Tuning a minibinder against a glyoxalase family protein

The starting design is a 64-residue minibinder that lays its beta sheet against a glyoxalase/bleomycin resistance/dioxygenase family protein from Alphaproteobacteria.

Target sequence: MQFERTGIILFTYNYDACVSFYTKILGLPVLFSINEGDTHLTCCDFFGAYLMIETGGPDAQHTKTMAQNPTKLRFNVADVENAAQELESKGIIVQRGVFDWGTIANFTDPDGNMCSLRDQKTFSEQMG

Starting binder: SEKLSEEEAAQVLEKLIDDDFKYYALKYPDGQTIYYFFDKDGNLRYILRIYSDGSGQLFEFEPE

Co-folded model of the target and the binder:
Amino acid sequence: MQFERTGIILFTYNYDACVSFYTKILGLPVLFSINEGDTHLTCCDFFGAYLMIETGGPDAQHTKTMAQNPTKLRFNVADVENAAQELESKGIIVQRGVFDWGTIANFTDPDGNMCSLRDQKTFSEQMG
Amino acid sequence: SEKLSEEEAAQVLEKLIDDDFKYYALKYPDGQTIYYFFDKDGNLRYILRIYSDGSGQLFEFEPE
């Protein structure tokens, strides 16, 4: 089986907040949007894939547990600390982690979905 | 960003809720809450971070 492209569909409750988070705070480029009737979606460039943000997610008033959402969106960057400070300067709560395999910074989107930064250098070293 | 006492954070929260902003809130396990405020055009204008002790920090955004 040959894939032309892959994607992630993120169903959101706080749609406007999630769109702003991924496109303005994180800066993902918008590929297209549809706002027709009850259909609201924004498709973002996800570096070879797409991240499609849609309405229709469950009510999101608290950060989600692993049981509620065992998926994490990861954004590899050259400098995790610099990117984490940029997020914090915009009001995002960030939790740092340094491990033998690499450096991460955890944060959540407005629906409480887990995201993280990861340093690209040690990721490339893991790939060999 | 602007650091706020508990009293100032409550006043800012009340003011922004009373204005024409649409808002969303997300609660964290450590007792923090983040508020996102949008203007009528859908632009993010403020993030208000409320700490567990009731103090806060206000972040302002310019419309794109």

Every structure and binding outcome here is computed, not measured. Residues belong to the binder unless I call them the target's.

On strand 2, K27 makes backbone-to-backbone hydrogen bonds with target Q61 and T63, while L26 nestles among target H62, T63, P110 and G112. Y28, Q32, I34 and R49 gather around target I93, and Y36 rests on target P110. On strand 5, F59 covers target S89, K90 and G91, with F61 alongside. K22, Y24 and F38 meet the region around target D16. Each mutant is compared with its parent, the best design up to that point.

The first mutant combines K22E, R49N, F59V and E64D, which is predicted to render the binder far less potent at binding the target. No reliable pose emerges, so any explanation rests on the old contacts. K22E puts an acid where lysine formed a salt bridge with target D16, and R49N and F59V shorten side chains lying along target S89 to I93. Any of these could hurt. The starting design remains the parent.

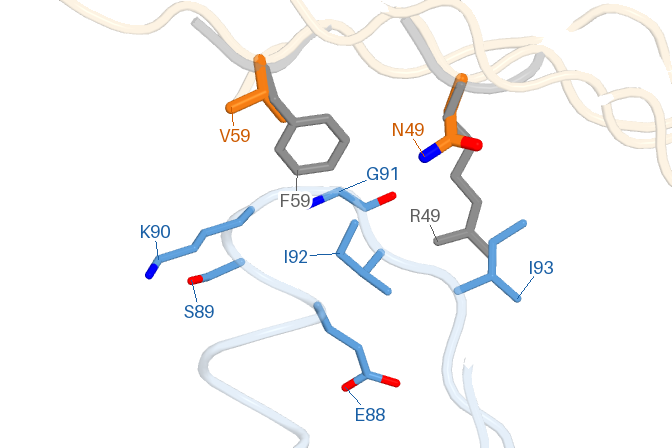
F59V and R49N laid onto the parent's pose near target S89 to I93, with old side chains gray, new ones orange and target residues blue. Here and below, any dashes link polar atoms that lie close in one sampled model; the description keeps to bonds found in a majority of the models.

It would seem that A25E with R49K leaves predicted affinity lower. Position 25 on strand 2 only grazes target A60 and Q61 either way, and K49 keeps target I93 while adding target G91. E64 gains a salt bridge with target K24, and Y24 loses target D16. These contacts don't clearly explain the drop.

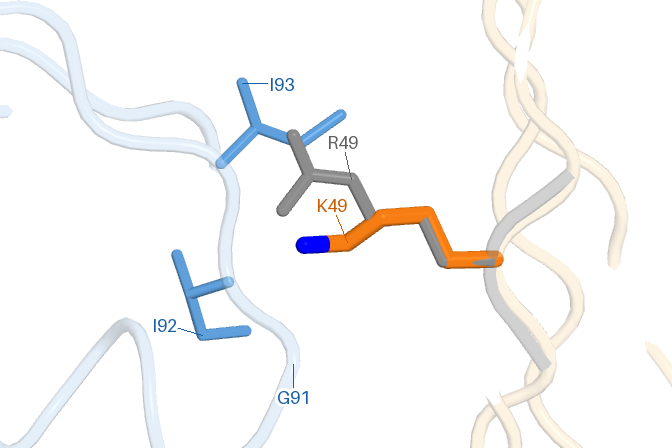
R49K beside target G91, I92 and I93.

For I47N with E64W, modelled affinity is diminished versus the parent. I47 on strand 4 only skims target I25 and K90 to I92, whereas N47 hydrogen bonds to the backbone of target K90. The terminal W64 settles against target K24. Meanwhile Y24 loses target D16 and F38 loses target S20. The new hydrogen bond may not repay the cost of taking an amide out of water.

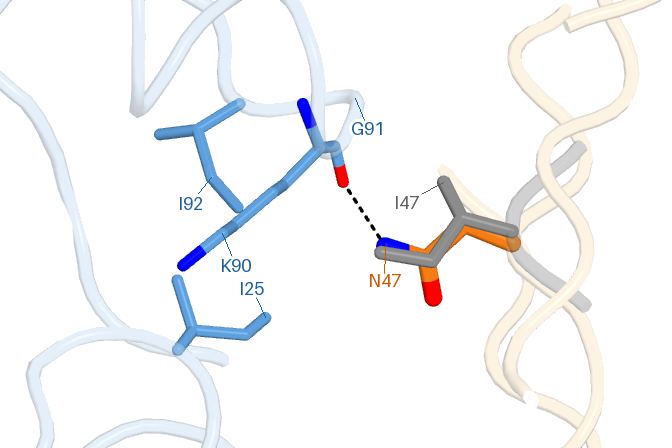
I47N near target I25, K90, G91 and I92.

Versus the parent, I34L is predicted to bind better. This strand 3 position touches target I93 before and after, and the only contact difference is that Y24 leaves target D16. Leucine branches farther from the backbone than isoleucine, so it may fit this hydrophobic spot more comfortably. I34L is carried forward.

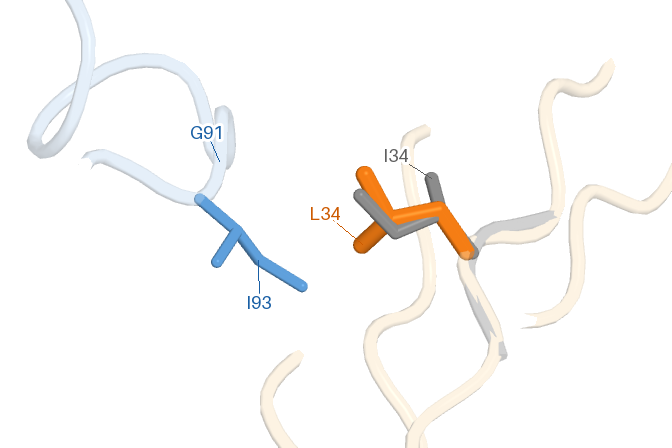
I34L next to target G91 and I93.

Next come L26R, Y28R, F38W and F61L, and the predicted outcome is a large loss of affinity. The binder can no longer be placed with confidence. In the parent, L26 sits among target H62, T63, T108, P110 and G112, and Y28 lies across target T63, I93 and T108. Burying arginines there is plausibly costly, though the two phenylalanine replacements may contribute.

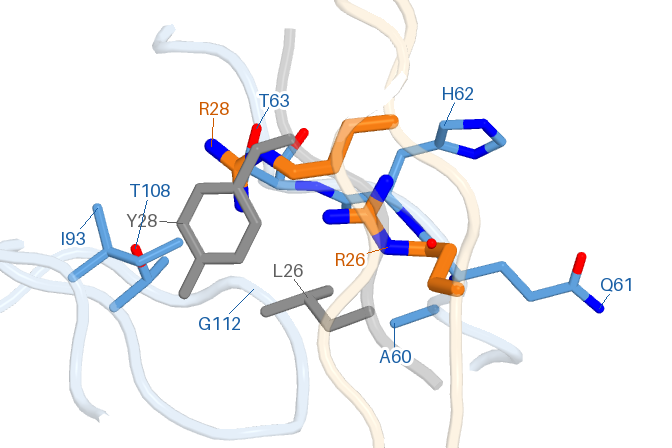
L26R and Y28R laid onto the parent's pose near target H62, T63, I93, T108 and G112.

In silico, Y24T with G42K should raise affinity. On strand 2, T24 keeps the tyrosine's contact with target N14 and adds a hydrogen bond to it. In the loop, G42 only brushes target S20, while K42 lies against target D16 and forms a salt bridge. Both suit this polar patch, and their contributions can't be separated. Both join I34L in the parent.

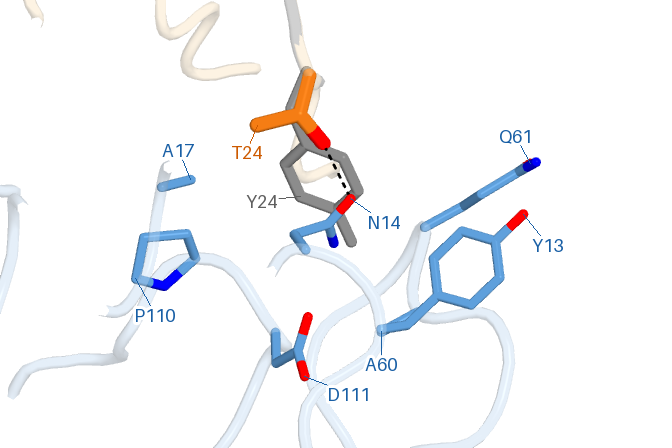
Y24T with target Y13, N14, A17, P110 and D111.

F59L alone is predicted to make the binder far less potent. Leucine still reaches target K90 and G91 but gives up target S89. A flat ring probably covers the end of this target helix better than a branched side chain does.

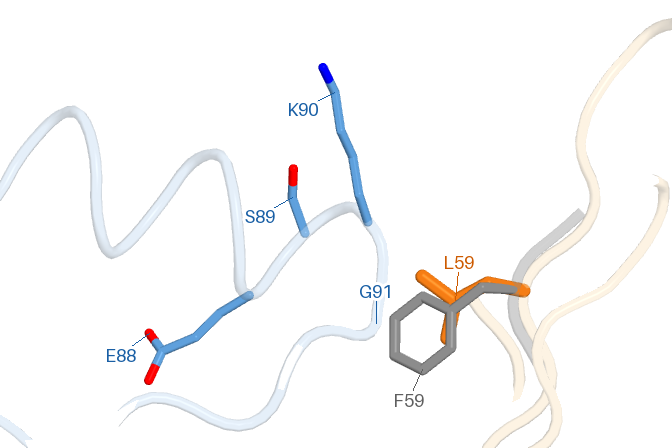
F59L against target E88, S89, K90 and G91.

Y36V would seem to leave computed affinity much lower. The strand 3 tyrosine lies on target P110, while valine finds no lasting contact. L26 also loses target P110 and L34 loses target I93, although I47 picks up target G91. Aromatic rings pair well with proline, and this one may also help seat its neighbours.

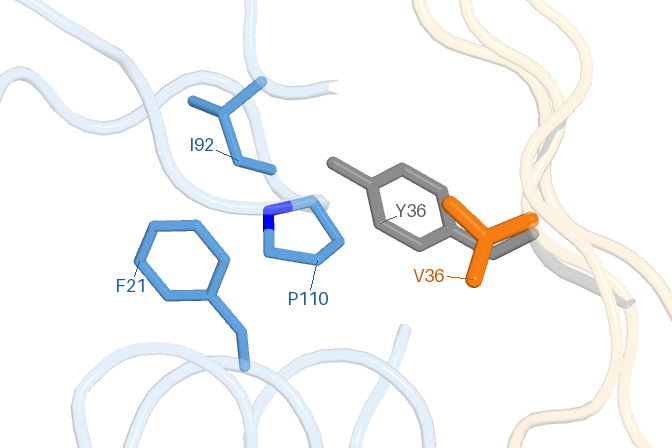
Y36V near target F21, I92 and P110.

With F38W and R49N, expected affinity is sharply diminished. W38 on strand 3 keeps target D16 and A17 and adds a hydrogen bond to target S20, and I47 gains target G91. On strand 4, however, N49 hardly reaches target I93, which the long arginine leans against. That lost cover is a plausible cause, but the bulk of tryptophan can't be excluded.

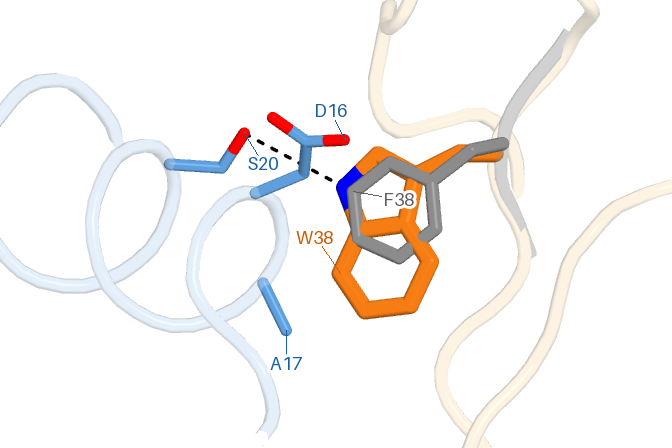
F38W beside target D16, A17 and S20.

Against the parent, the mutant carrying L26F, K27S, F38L and L44W is modelled as binding far worse. L38 keeps the existing contacts and W44 adds target F21 and P110, but strand 2 shifts. F26 trades target P110 for Q61, S27 lacks the backbone hydrogen bond to target T63, and Y28 and P29 lose that threonine too. Disturbed strand pairing may outweigh the added contacts.

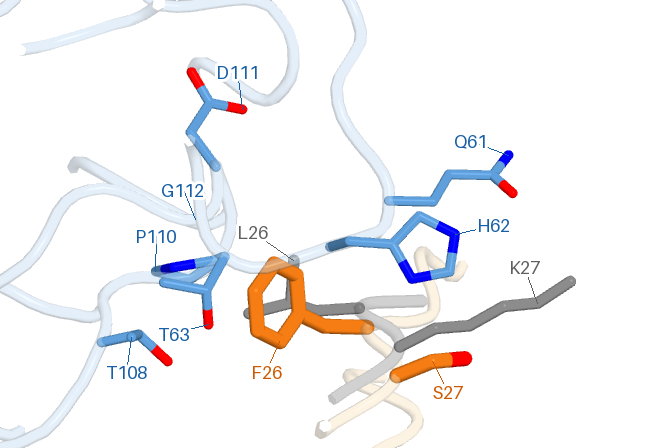
L26F and K27S with target Q61, H62, T63, T108 and P110.

For L26S, the prediction is a loss of affinity. Serine hydrogen bonds to the backbone of target P110 but gives up leucine's snug fit among target H62, T63, T108, P110 and G112. Y28 also exchanges its packing against target T63 and T108 for a hydrogen bond to the latter. Filling this hollow appears to matter more than adding polar bonds.

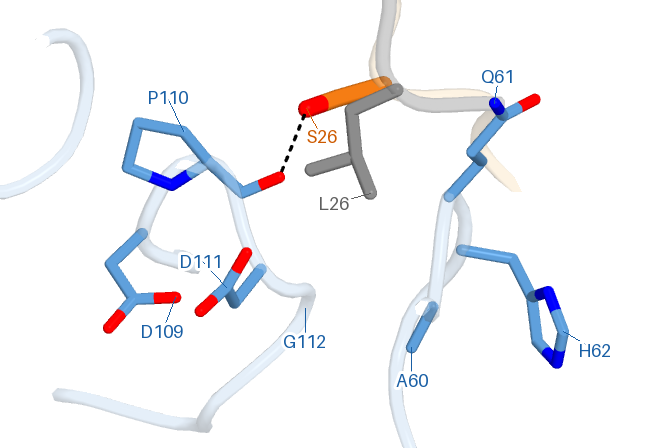
L26S near target H62, P110, D111 and G112.

By calculation, L26I, Y36H, K42R and F61E together should lower affinity a great deal. I26 stays in the hollow, H36 still meets target P110, and R42 preserves the salt bridge with target D16. The clearest loss is at E61, which leaves target K90 despite their opposite charges. Phenylalanine probably uses that lysine's hydrocarbon stem, though this mutant can't isolate the effect.

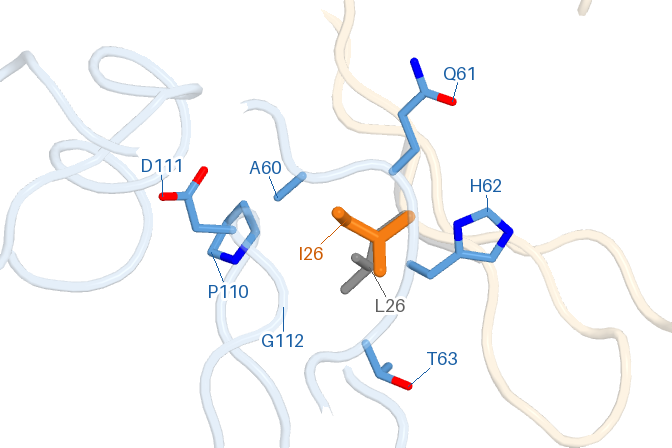
L26I among target A60 to T63 and P110 to G112.

D20G, Y28N, R49K and E64N are predicted to render the binder much less potent. Loop position 20 makes no lasting contact either way, and N64 gains a hydrogen bond to target K24. N28 only skims target T63 and I93, K49 slips from target I93 to G91, and L26 trades target T63 for Q61. Uncovering the target's hydrophobic I93 is a likely contributor.

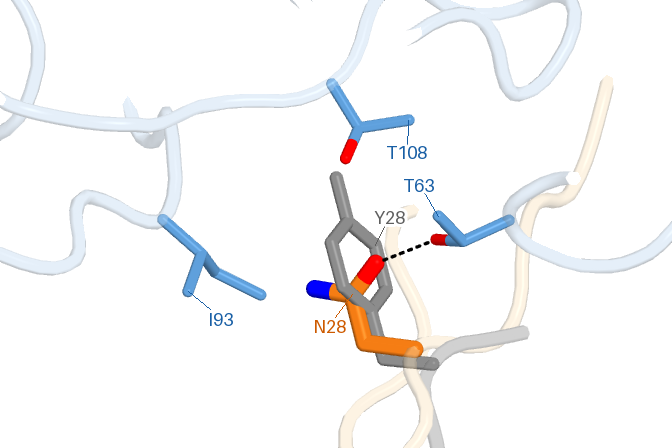
Y28N beside target T63, I93 and T108.

It appears that R49H with F59A leaves modelled affinity lower. H49 holds on to target I93, but A59 retains only target K90, again suggesting that the ring matters. Elsewhere I47 gains target G91, Q57 hydrogen bonds to the backbone of target E88, and E64 forms a salt bridge with target K24. These may be why the drop is milder than with F59L.

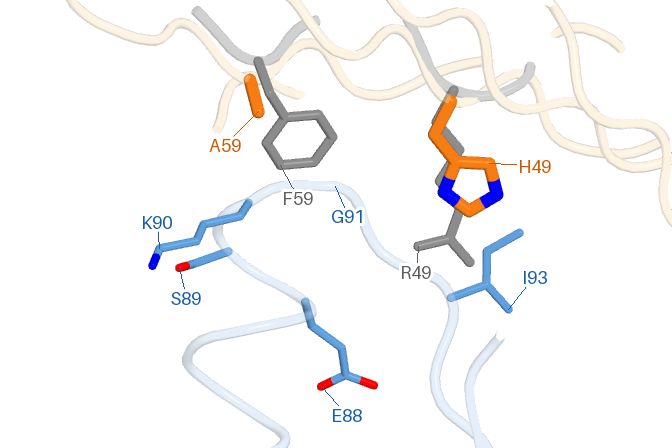
F59A and R49H along target E88 to G91 and I93.

With Q32N, predicted affinity is diminished relative to the parent. Both amides touch target I93 from strand 3, so the contacts offer no explanation. Being one methylene shorter may simply loosen the fit.

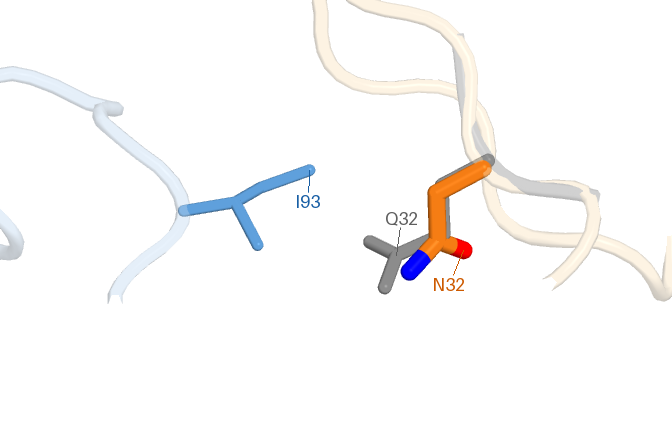
Q32N next to target I93.

Compared with the parent, N43L with L44E is expected to bind worse. Loop position 43 has no stable target contact in either form. L44 rests against target S20 and I25, whereas E44 only hydrogen bonds to the serine. A carboxylate is probably a poor partner for the isoleucine, and an unused leucine at 43 may not help.

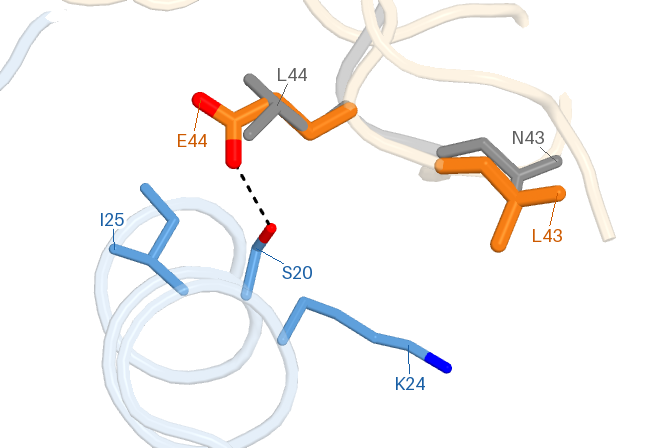
L44E and N43L near target S20, K24 and I25.

For K27R, F38L, N43D and F59Y, the predicted outcome is a gain of affinity. R27 keeps the backbone pairing with target Q61 and T63, L38 keeps target D16 and A17, and Y59 keeps a ring over target S89 to G91. What is new is a salt bridge from D43 to target K24, with E64 now against that lysine and F61 reaching target I25. That patch may explain the gain, but no change is tested alone. All four go into the parent.

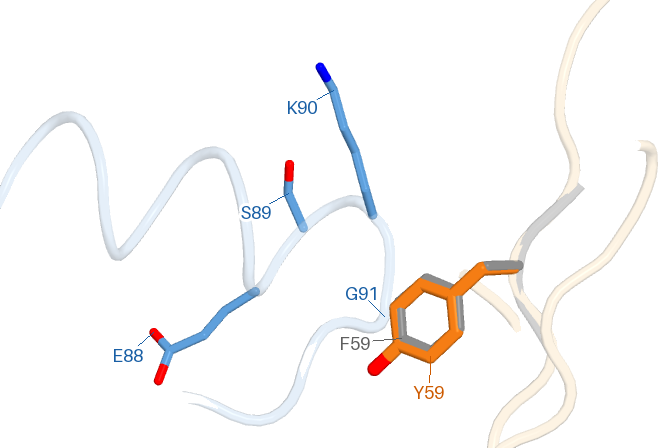
F59Y against target E88, S89, K90 and G91.

In silico, A25L, L34Y, K42G and R49A should lower affinity greatly. L25 settles on target Q61, and Y34 keeps target I93 while hydrogen bonding to the backbone of target G91. G42 swaps the salt bridge with target D16 for a backbone hydrogen bond to target S20, though K22 takes the bridge over. A49 and Q32 both lose target I93, and L26 loses target T63, so a disrupted central cluster may be responsible.

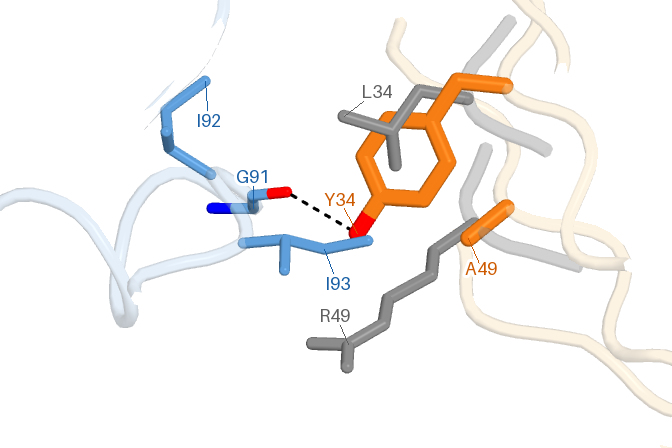
L34Y and R49A beside target G91, I92 and I93.

R27H, Y28N, Y36W and D43Q are computed to render the binder far less potent. W36 keeps target P110 and adds target I92. However, H27 loses the backbone bond to target T63, L26 and N28 also leave that residue, and N28 lacks the tyrosine's hydrogen bond to target T108. Q43 drops the salt bridge with target K24, and the backbone bond from L44 to that lysine goes too. Both strand and loop seem to loosen.

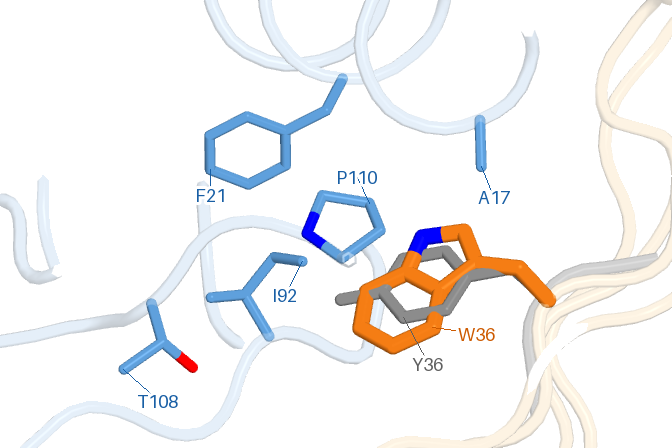
Y36W among target A17, F21, I92, T108 and P110.

The best design overall therefore carries Y24T, K27R, I34L, F38L, G42K, N43D and F59Y. It is predicted to bind far better than the starting design, and its interface is modelled with confidence.

Final binder: SEKLSEEEAAQVLEKLIDDDFKYTALRYPDGQTLYYFLDKDKDLRYILRIYSDGSGQLYEFEPE

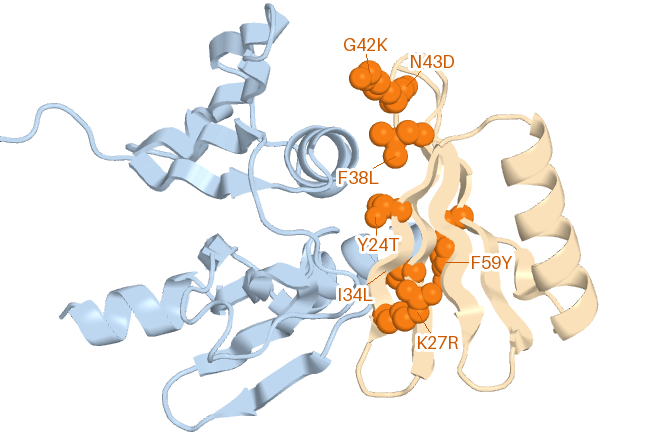
The whole final complex, with the target pale blue, the binder pale orange and side chains that differ from the start as orange spheres.

For this target, the predictions favor a strand that pairs through the backbone of position 27 with target Q61 and T63, with lysine or arginine there, leucine at 26 to fill the neighbouring hollow and tyrosine at 28. They favor tyrosine at 36 on target P110, and a close collar around target I93 made of Y28, Q32, L34 and R49. Target S89 to G91 is best covered by an aromatic ring at 59, with F61 beside it. Single changes support the preferences at 26, 32, 34, 36 and 59, while the others are inferred from combinations.

Around the rim, the favored design offers threonine at 24 to target N14, lysine at 42 to target D16 and aspartate at 43 to target K24, with leucines at 38 and 44 against the target helix. The predictions argue against shrinking the central side chains, putting charges at 26, 28, 44 or 61, and pulling the strand away from target T63. Above all, a new hydrogen bond seldom appears to make up for lost hydrophobic packing: the polar additions that accompany predicted gains leave the central packing in place.